# Fitting a minibinder to the surface of a DUF550 protein

A methionine sits on one of the target's helices, offering a flexible, greasy side chain in a site otherwise rich in serines, threonines and charged groups. The target is a DUF550 domain-containing protein from Flavobacteriaceae, and the sequence may cover just one domain of it. Every structure and outcome here is a computed prediction, untested in the lab.

The target sequence: MDSINFHKVINWQRETFRHATALSKIAHLKQELEELEADIKEDKDSRLEFADCFILLFGAAECEGMTYSSIQMCIENKMEINYNRKWGDPDENGVVNHIK

The starting minibinder, 93 residues long: SVRAALRELLSATDRFMERTAREIGAVEAALAAAGEEEREALEEERESLRRRLEQLRADREMFERSRPSIEANPEMFQGLRDDAEYFDERLRQ

Predicted complex (target, then binder):
């Protein structure tokens, strides 16, 4: 996704859901994550549910004042931090956390 | 150039921060006159605008700190003018 397409998606969301807030988009995202998890567990095609989740999260970030370049820079900064961390073993759900 | 694009984004961010601050002032004035029915919605709006202003300040600081990295990698940061234009579009609404 480039910046032009990102802004097209954001403008559509703002025009269509004029009263949505970051928190309302997070609440909706929680519902979509449940659907995504169910699709994966049932071996269903989950690609459109992944897209829904990305779109909602981008929209929530924009509601909080972030833009395309802000999100990009935050990811770059986070990856630099992650490259310098040590990581533990997977837990029972396969989740790996950093070692403090 | 990427330097010019970053300058445009920072300038647009400053304008959007100024508008956000004015919107907070308007909500605070409305709260001073609000009855009980309007109060909760106005308080939520004020808090949302305050969070937006804090995030805009944080982004501005992040871009200033990241200036050397951005200038060294112009191909990675091709969206800066698009973001500046987006803020200006929001200001016209």

That methionine is the target's M73. The binder meets it and the surrounding surface with its second and third helices. All mutations are in the binder, and each mutant is compared with the baseline, the best design up to that point.

## Around the methionine and the nearby loop

Would F77Y, L80S, F87T and Q93D together count as affinity maturation? No, they erode predicted affinity badly. In the baseline, F77 lies against target Q72 and M73, L80 grazes target S69, F87 covers target T67, and Q93 hydrogen-bonds to target R14. The mutant has no reliable docked position. Trading hydrophobic side chains for small polar ones may be the cost, but no single mutation can be blamed.

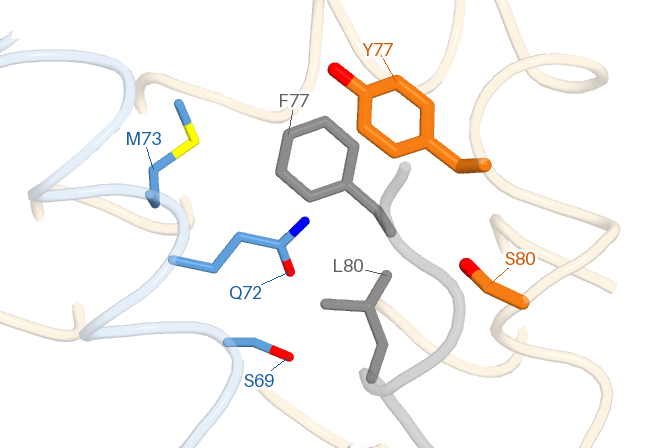
F77Y and L80S near target S69, Q72 and M73, overlaid on the baseline pose, with old side chains gray, new ones orange and target residues blue. Throughout, dashed lines are the polar contacts of just the one model drawn; only those that persist from model to model count as bonds in the text.

If the baseline acquires M62S and F63V, which way does binding move? Sharply downward, the prediction says. On helix 2, M62 rests against target S70, M73 and C74, and F63 against target S69 and S70. Shrinking both probably strips away too much packing surface, and no convincing complex forms.

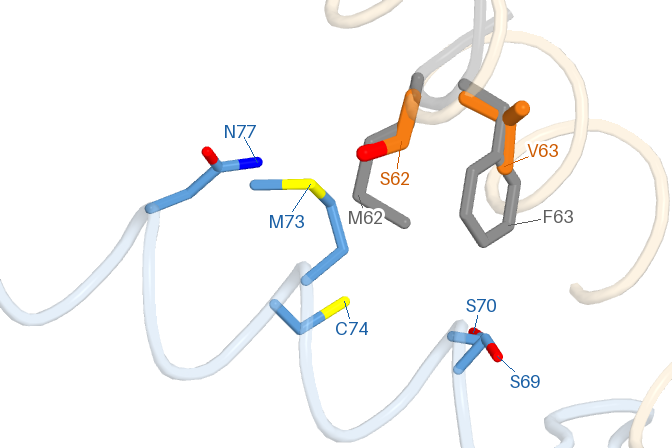
M62S and F63V overlaid on the baseline pose, near target S69, S70, M73 and C74.

Is binding tighter, looser or the same with R52E? Looser, as modelled. R52 on helix 2 only brushes target C63, E64 and G65, yet the mutant's placement becomes uncertain. A plausible reason is that the new negative charge repels target E64.

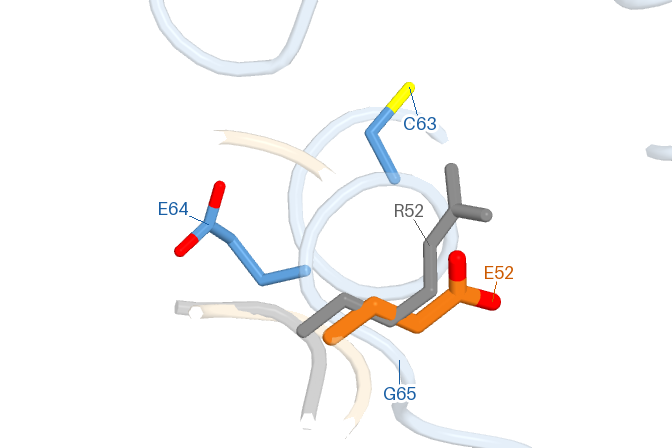
R52E beside target C63, E64 and G65.

Does S66Q favor binding or disfavor it? It favors predicted binding. S66 on helix 2 touches target M73. Glutamine keeps that contact and also hydrogen-bonds to target N77, although binder M62 slips off target S70. The longer side chain seems to suit a spot with a greasy neighbor close by and a polar partner farther out. S66Q joins the baseline.

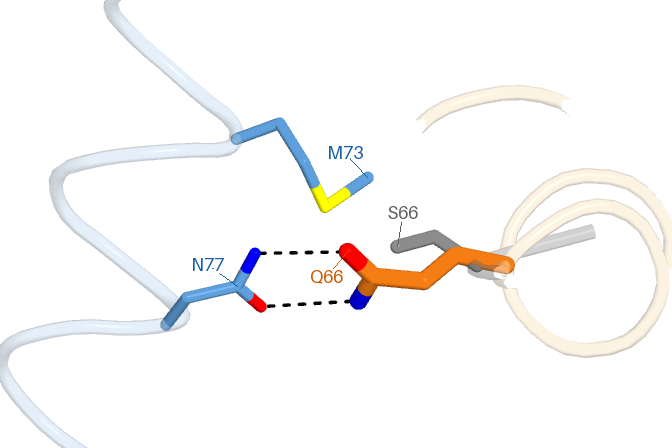
S66Q with target M73 and N77.

## Helix 3 and positions elsewhere in the binder

Do Y86R and R90H hurt binding? Yes, predicted binding suffers greatly. On helix 3, Y86 leans on target H7 and I10 and hydrogen-bonds to target E62. R90 forms a salt bridge with that same glutamate while lying against the like-charged target R14. The mutant has no dependable pose. Losing the ring at one position or the reach of arginine at the other could be responsible.

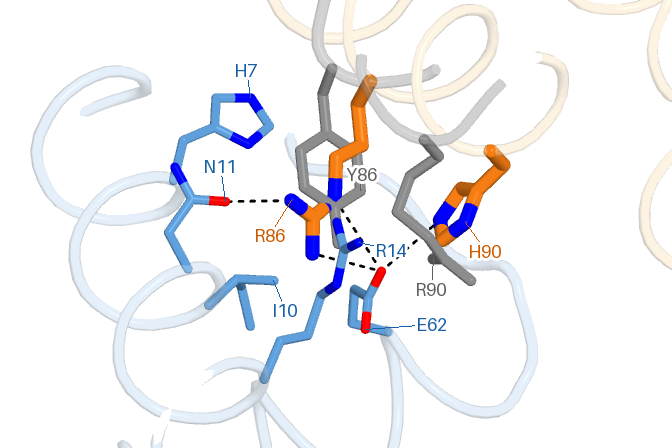
Y86R and R90H facing target H7, I10, R14 and E62.

Would E40R mature affinity? No, computed affinity stays about flat. Neither side chain at this helix 2 position makes lasting contact with the target, which probably explains why a charge reversal is tolerated here. The baseline keeps E40.

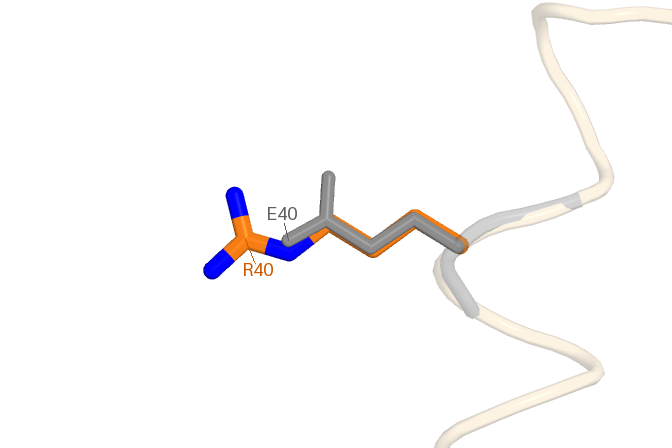
E40R, with no target residue close enough to draw.

Suppose the baseline picks up D82Y: where does binding go? Steeply downward, by prediction. D82 on helix 3 sits against target S3 and hydrogen-bonds to it. Tyrosine leaves the binder without a credible pose, perhaps because a bulky ring cannot stand in for a short carboxylate next to the serine.

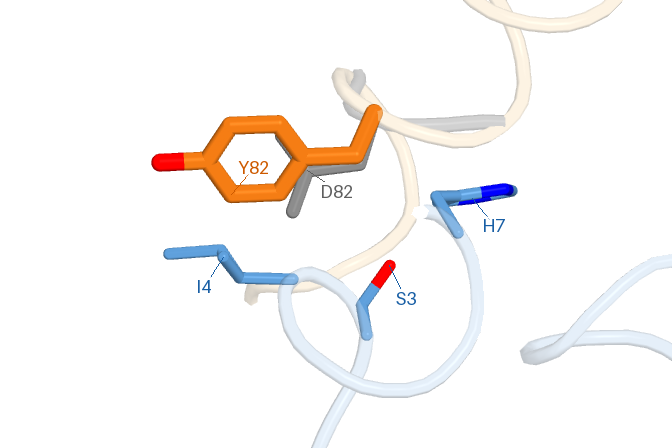
D82Y near target S3, I4 and H7.

What is the verdict on M62Y: tighter, looser or the same? Much looser, as computed. M62 lies against target M73 and C74, and the tyrosine mutant finds no settled position. Methionine can bend to fit those two sulfur-bearing side chains, while a rigid ring probably cannot.

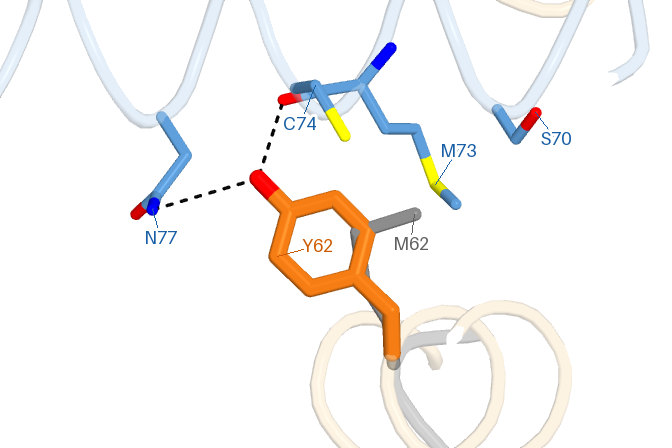
M62Y near target S70, M73, C74 and N77.

Do L9Y and Y86H favor binding or disfavor it? They favor it in the prediction. L9 on helix 1 has no persistent target contact, whereas tyrosine reaches target T67, packing against it and forming a hydrogen bond. Histidine at 86 gives up target I10 but keeps the contact with target H7 and the hydrogen bond to target E62. Elsewhere, binder M62 regains target S70 and binder F77 leaves target Q72.

The new foothold from helix 1 is an appealing explanation, but the two mutations are not tested separately. Both enter the baseline.

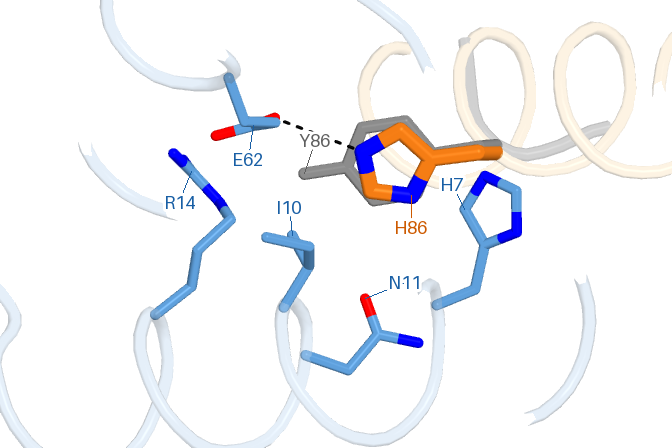
Y86H with target H7, I10, R14 and E62.

## The aspartate pair and its surroundings

Does D82F hurt binding? Yes, the predicted loss is large. Phenylalanine touches target I4 as well as S3, but it cannot make the aspartate's hydrogen bond to S3, and binder D83 loses its packing against target Y68. The extra hydrophobic contact appears to be a poor trade.

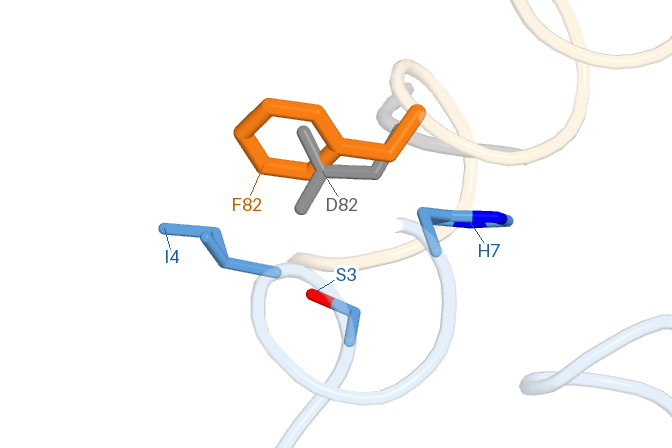
D82F beside target S3, I4 and H7.

Would F63E with D83R be an affinity-maturing change? No, modelled affinity falls a long way. F63 spans target S69, S70 and M73. D83 on helix 3 hydrogen-bonds to target H7 and S69 and to the backbone of target Y68 and S69, while nestling against target T67 and Y68. The mutant cannot be placed with confidence. Either the lost ring or the reversed charge might be enough to explain that.

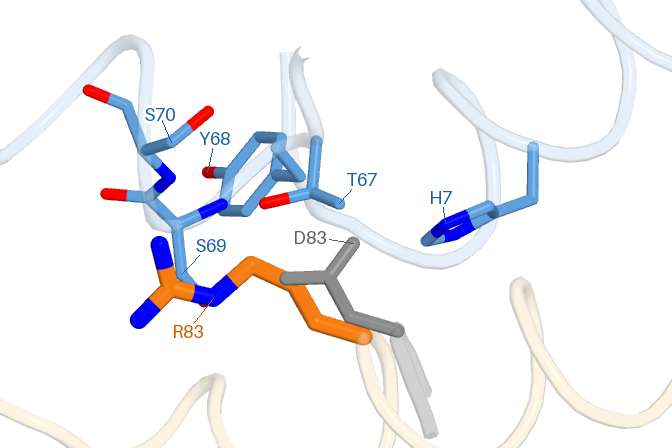
D83R overlaid on the baseline pose, near target H7, T67, Y68 and S69.

If the baseline takes on T20N, which way does binding move? Upward, the prediction suggests. Position 20 on helix 1 has no steady contact with the target before or after. Over on helix 2, however, R52 now rests on target G65 and Q55 gains a hydrogen bond to target E64. A small shift between the binder's helices is possible, though the contacts do not show how the mutation acts. T20N is carried forward.

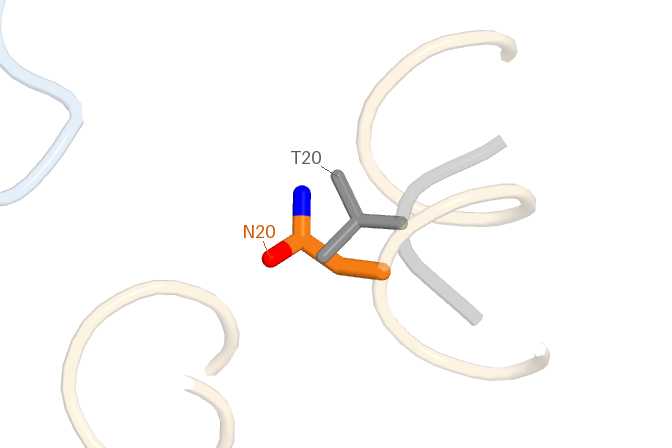
T20N, with no target residue near enough to show.

Does D82L make binding tighter, looser or the same? Looser, by prediction. Like phenylalanine, leucine touches target S3 and I4 and forfeits the hydrogen bond to S3. Binder R51 also loses its packing on target E64, and binder Q55 loses a hydrogen bond to it. The penalty is milder than for the aromatic rings, which suggests that both size and hydrogen bonding matter here.

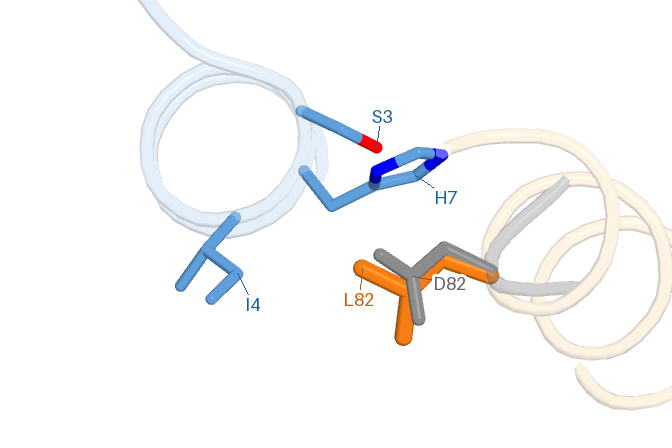
D82L near target S3, I4 and H7.

## Along the serines and the loop before them

Does L80N favor binding or disfavor it? It strongly disfavors predicted binding. L80 on helix 3 makes only glancing contact with target S69, too little to explain why the mutant lacks a trustworthy pose. The earlier mutant containing L80S also fares badly, so leucine may be supporting the binder's own fold.

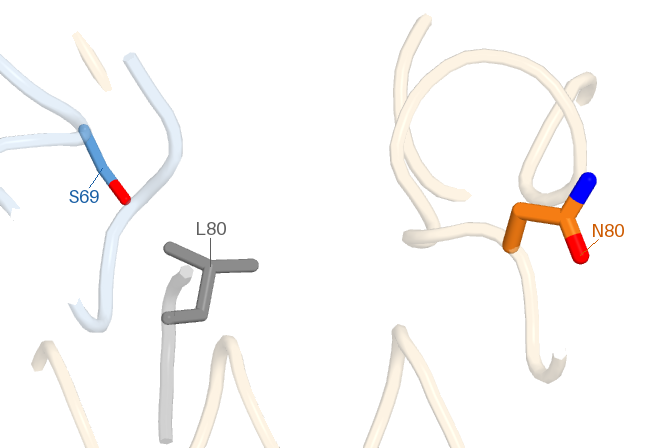
L80N overlaid on the baseline pose, next to target S69.

Does F63N hurt binding? Yes, heavily, as modelled. The phenylalanine ring covers target S69, S70 and M73, while asparagine just skims M73. Binder D59 loses its hydrogen bond to target S70, and binder Q55 swaps a hydrogen bond to target E64 for simple packing. Together with the mutants containing F63V and F63E, this points to a need for a broad hydrophobic face, even over serines.

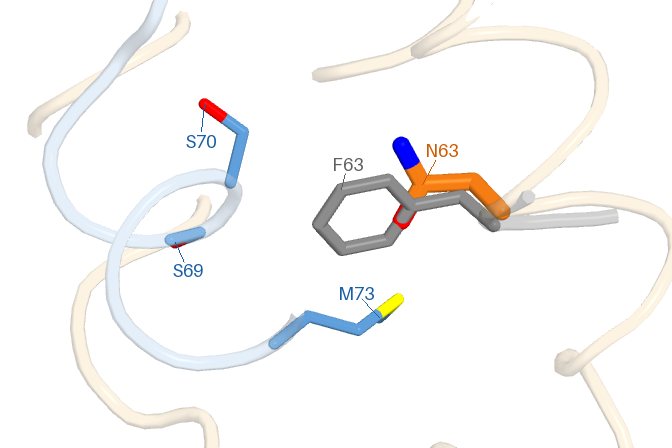
F63N with target S69, S70 and M73.

Would I24V, Q55G, F77E and E89N together mature affinity? Yes, predicted affinity improves. Position 24 on helix 1 stays clear of the target. Glycine at 55 drops the hydrogen bonds to target E64 and hardly touches it. On helix 3, E77 gives up the packing of F77 on target Q72 and M73, and N89 loses a faint contact with target N11.

Elsewhere, binder D59 gains packing on target S70, and binder M76 trades a backbone hydrogen bond to target Q72 for packing. Binder Q93 lets go of target R14, while binder R52 moves close to that like charge. These mostly lost contacts do not explain the gain, and no one mutation can claim it. All four join the baseline.

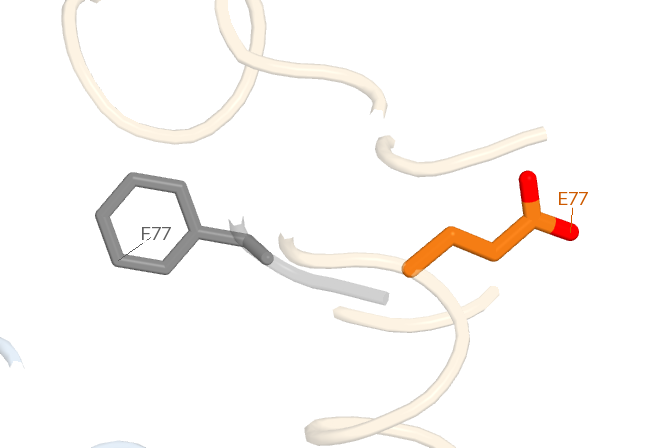
F77E, with no target residue close enough to draw.

If the baseline acquires D83R alone, where does binding head? Far downward, in the prediction. D83 hydrogen-bonds to target H7, T67 and S69, plus the backbone of target Y68 and S69, and the arginine mutant has no reliable pose. Backbone amides at the start of a helix typically welcome a carboxylate, and a long, positive hydrogen-bond donor is probably the opposite of what this spot needs.

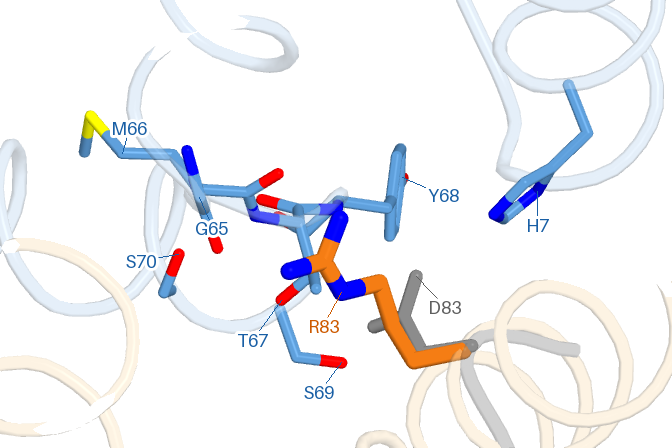
D83R overlaid on the baseline pose, near target H7, T67, Y68, S69 and S70.

What is the verdict on Y9R with D82E: tighter, looser or the same? Much looser, as predicted. Arginine at 9 hydrogen-bonds to target T67 and S70 but lacks the tyrosine's packing on T67. Glutamate at 82 touches target S3 and I4 without bonding to S3, and binder D59 loses its packing on target S70. Keeping the charge at 82 may not be enough if the length is wrong, although Y9R could share the blame.

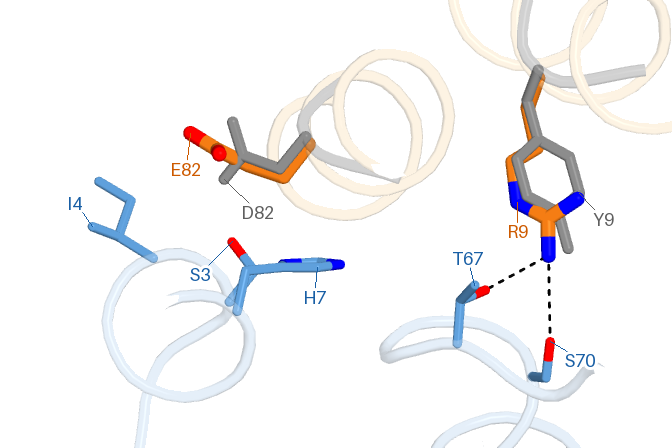
D82E and Y9R near target S3, I4, H7, T67 and S70.

## What this target wants

The best design carries L9Y, T20N, I24V, Q55G, S66Q, F77E, Y86H and E89N. Its modelled interface is confident, and it is predicted to bind far better than the starting design.

Its sequence: SVRAALREYLSATDRFMERNAREVGAVEAALAAAGEEEREALEEERESLRRRLEGLRADREMFERQRPSIEANPEMEQGLRDDAEHFDNRLRQ

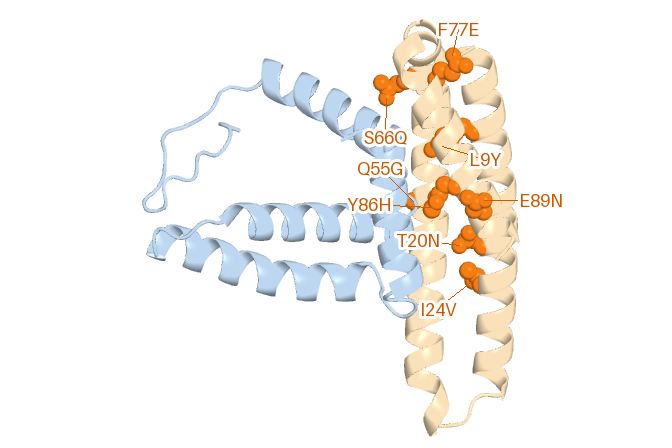
The final complex, with the target pale blue, the binder pale orange and side chains that differ from the start shown as orange spheres.

The predictions favor a hydrophobic patch over target S69, S70, M73 and C74, built on a flexible methionine at binder position 62 and a phenylalanine at 63. A glutamine at 66 extends this patch with a hydrogen bond to target N77. Leucine is preferred at 80, despite its light contact.

They also favor two short carboxylates on the binder: D82 for target S3, and D83 for target H7 and the stretch from T67 to S69. With less direct evidence, they support binder Y9 against target T67, and a hydrogen-bonding ring at 86 alongside binder R90, both facing target E62.

The changes to avoid, by these predictions, are a bulky ring at binder position 62, small polar side chains at 63 or 80, anything larger than aspartate at 82, a positive charge at 83, and a negative charge at 52, near target E64.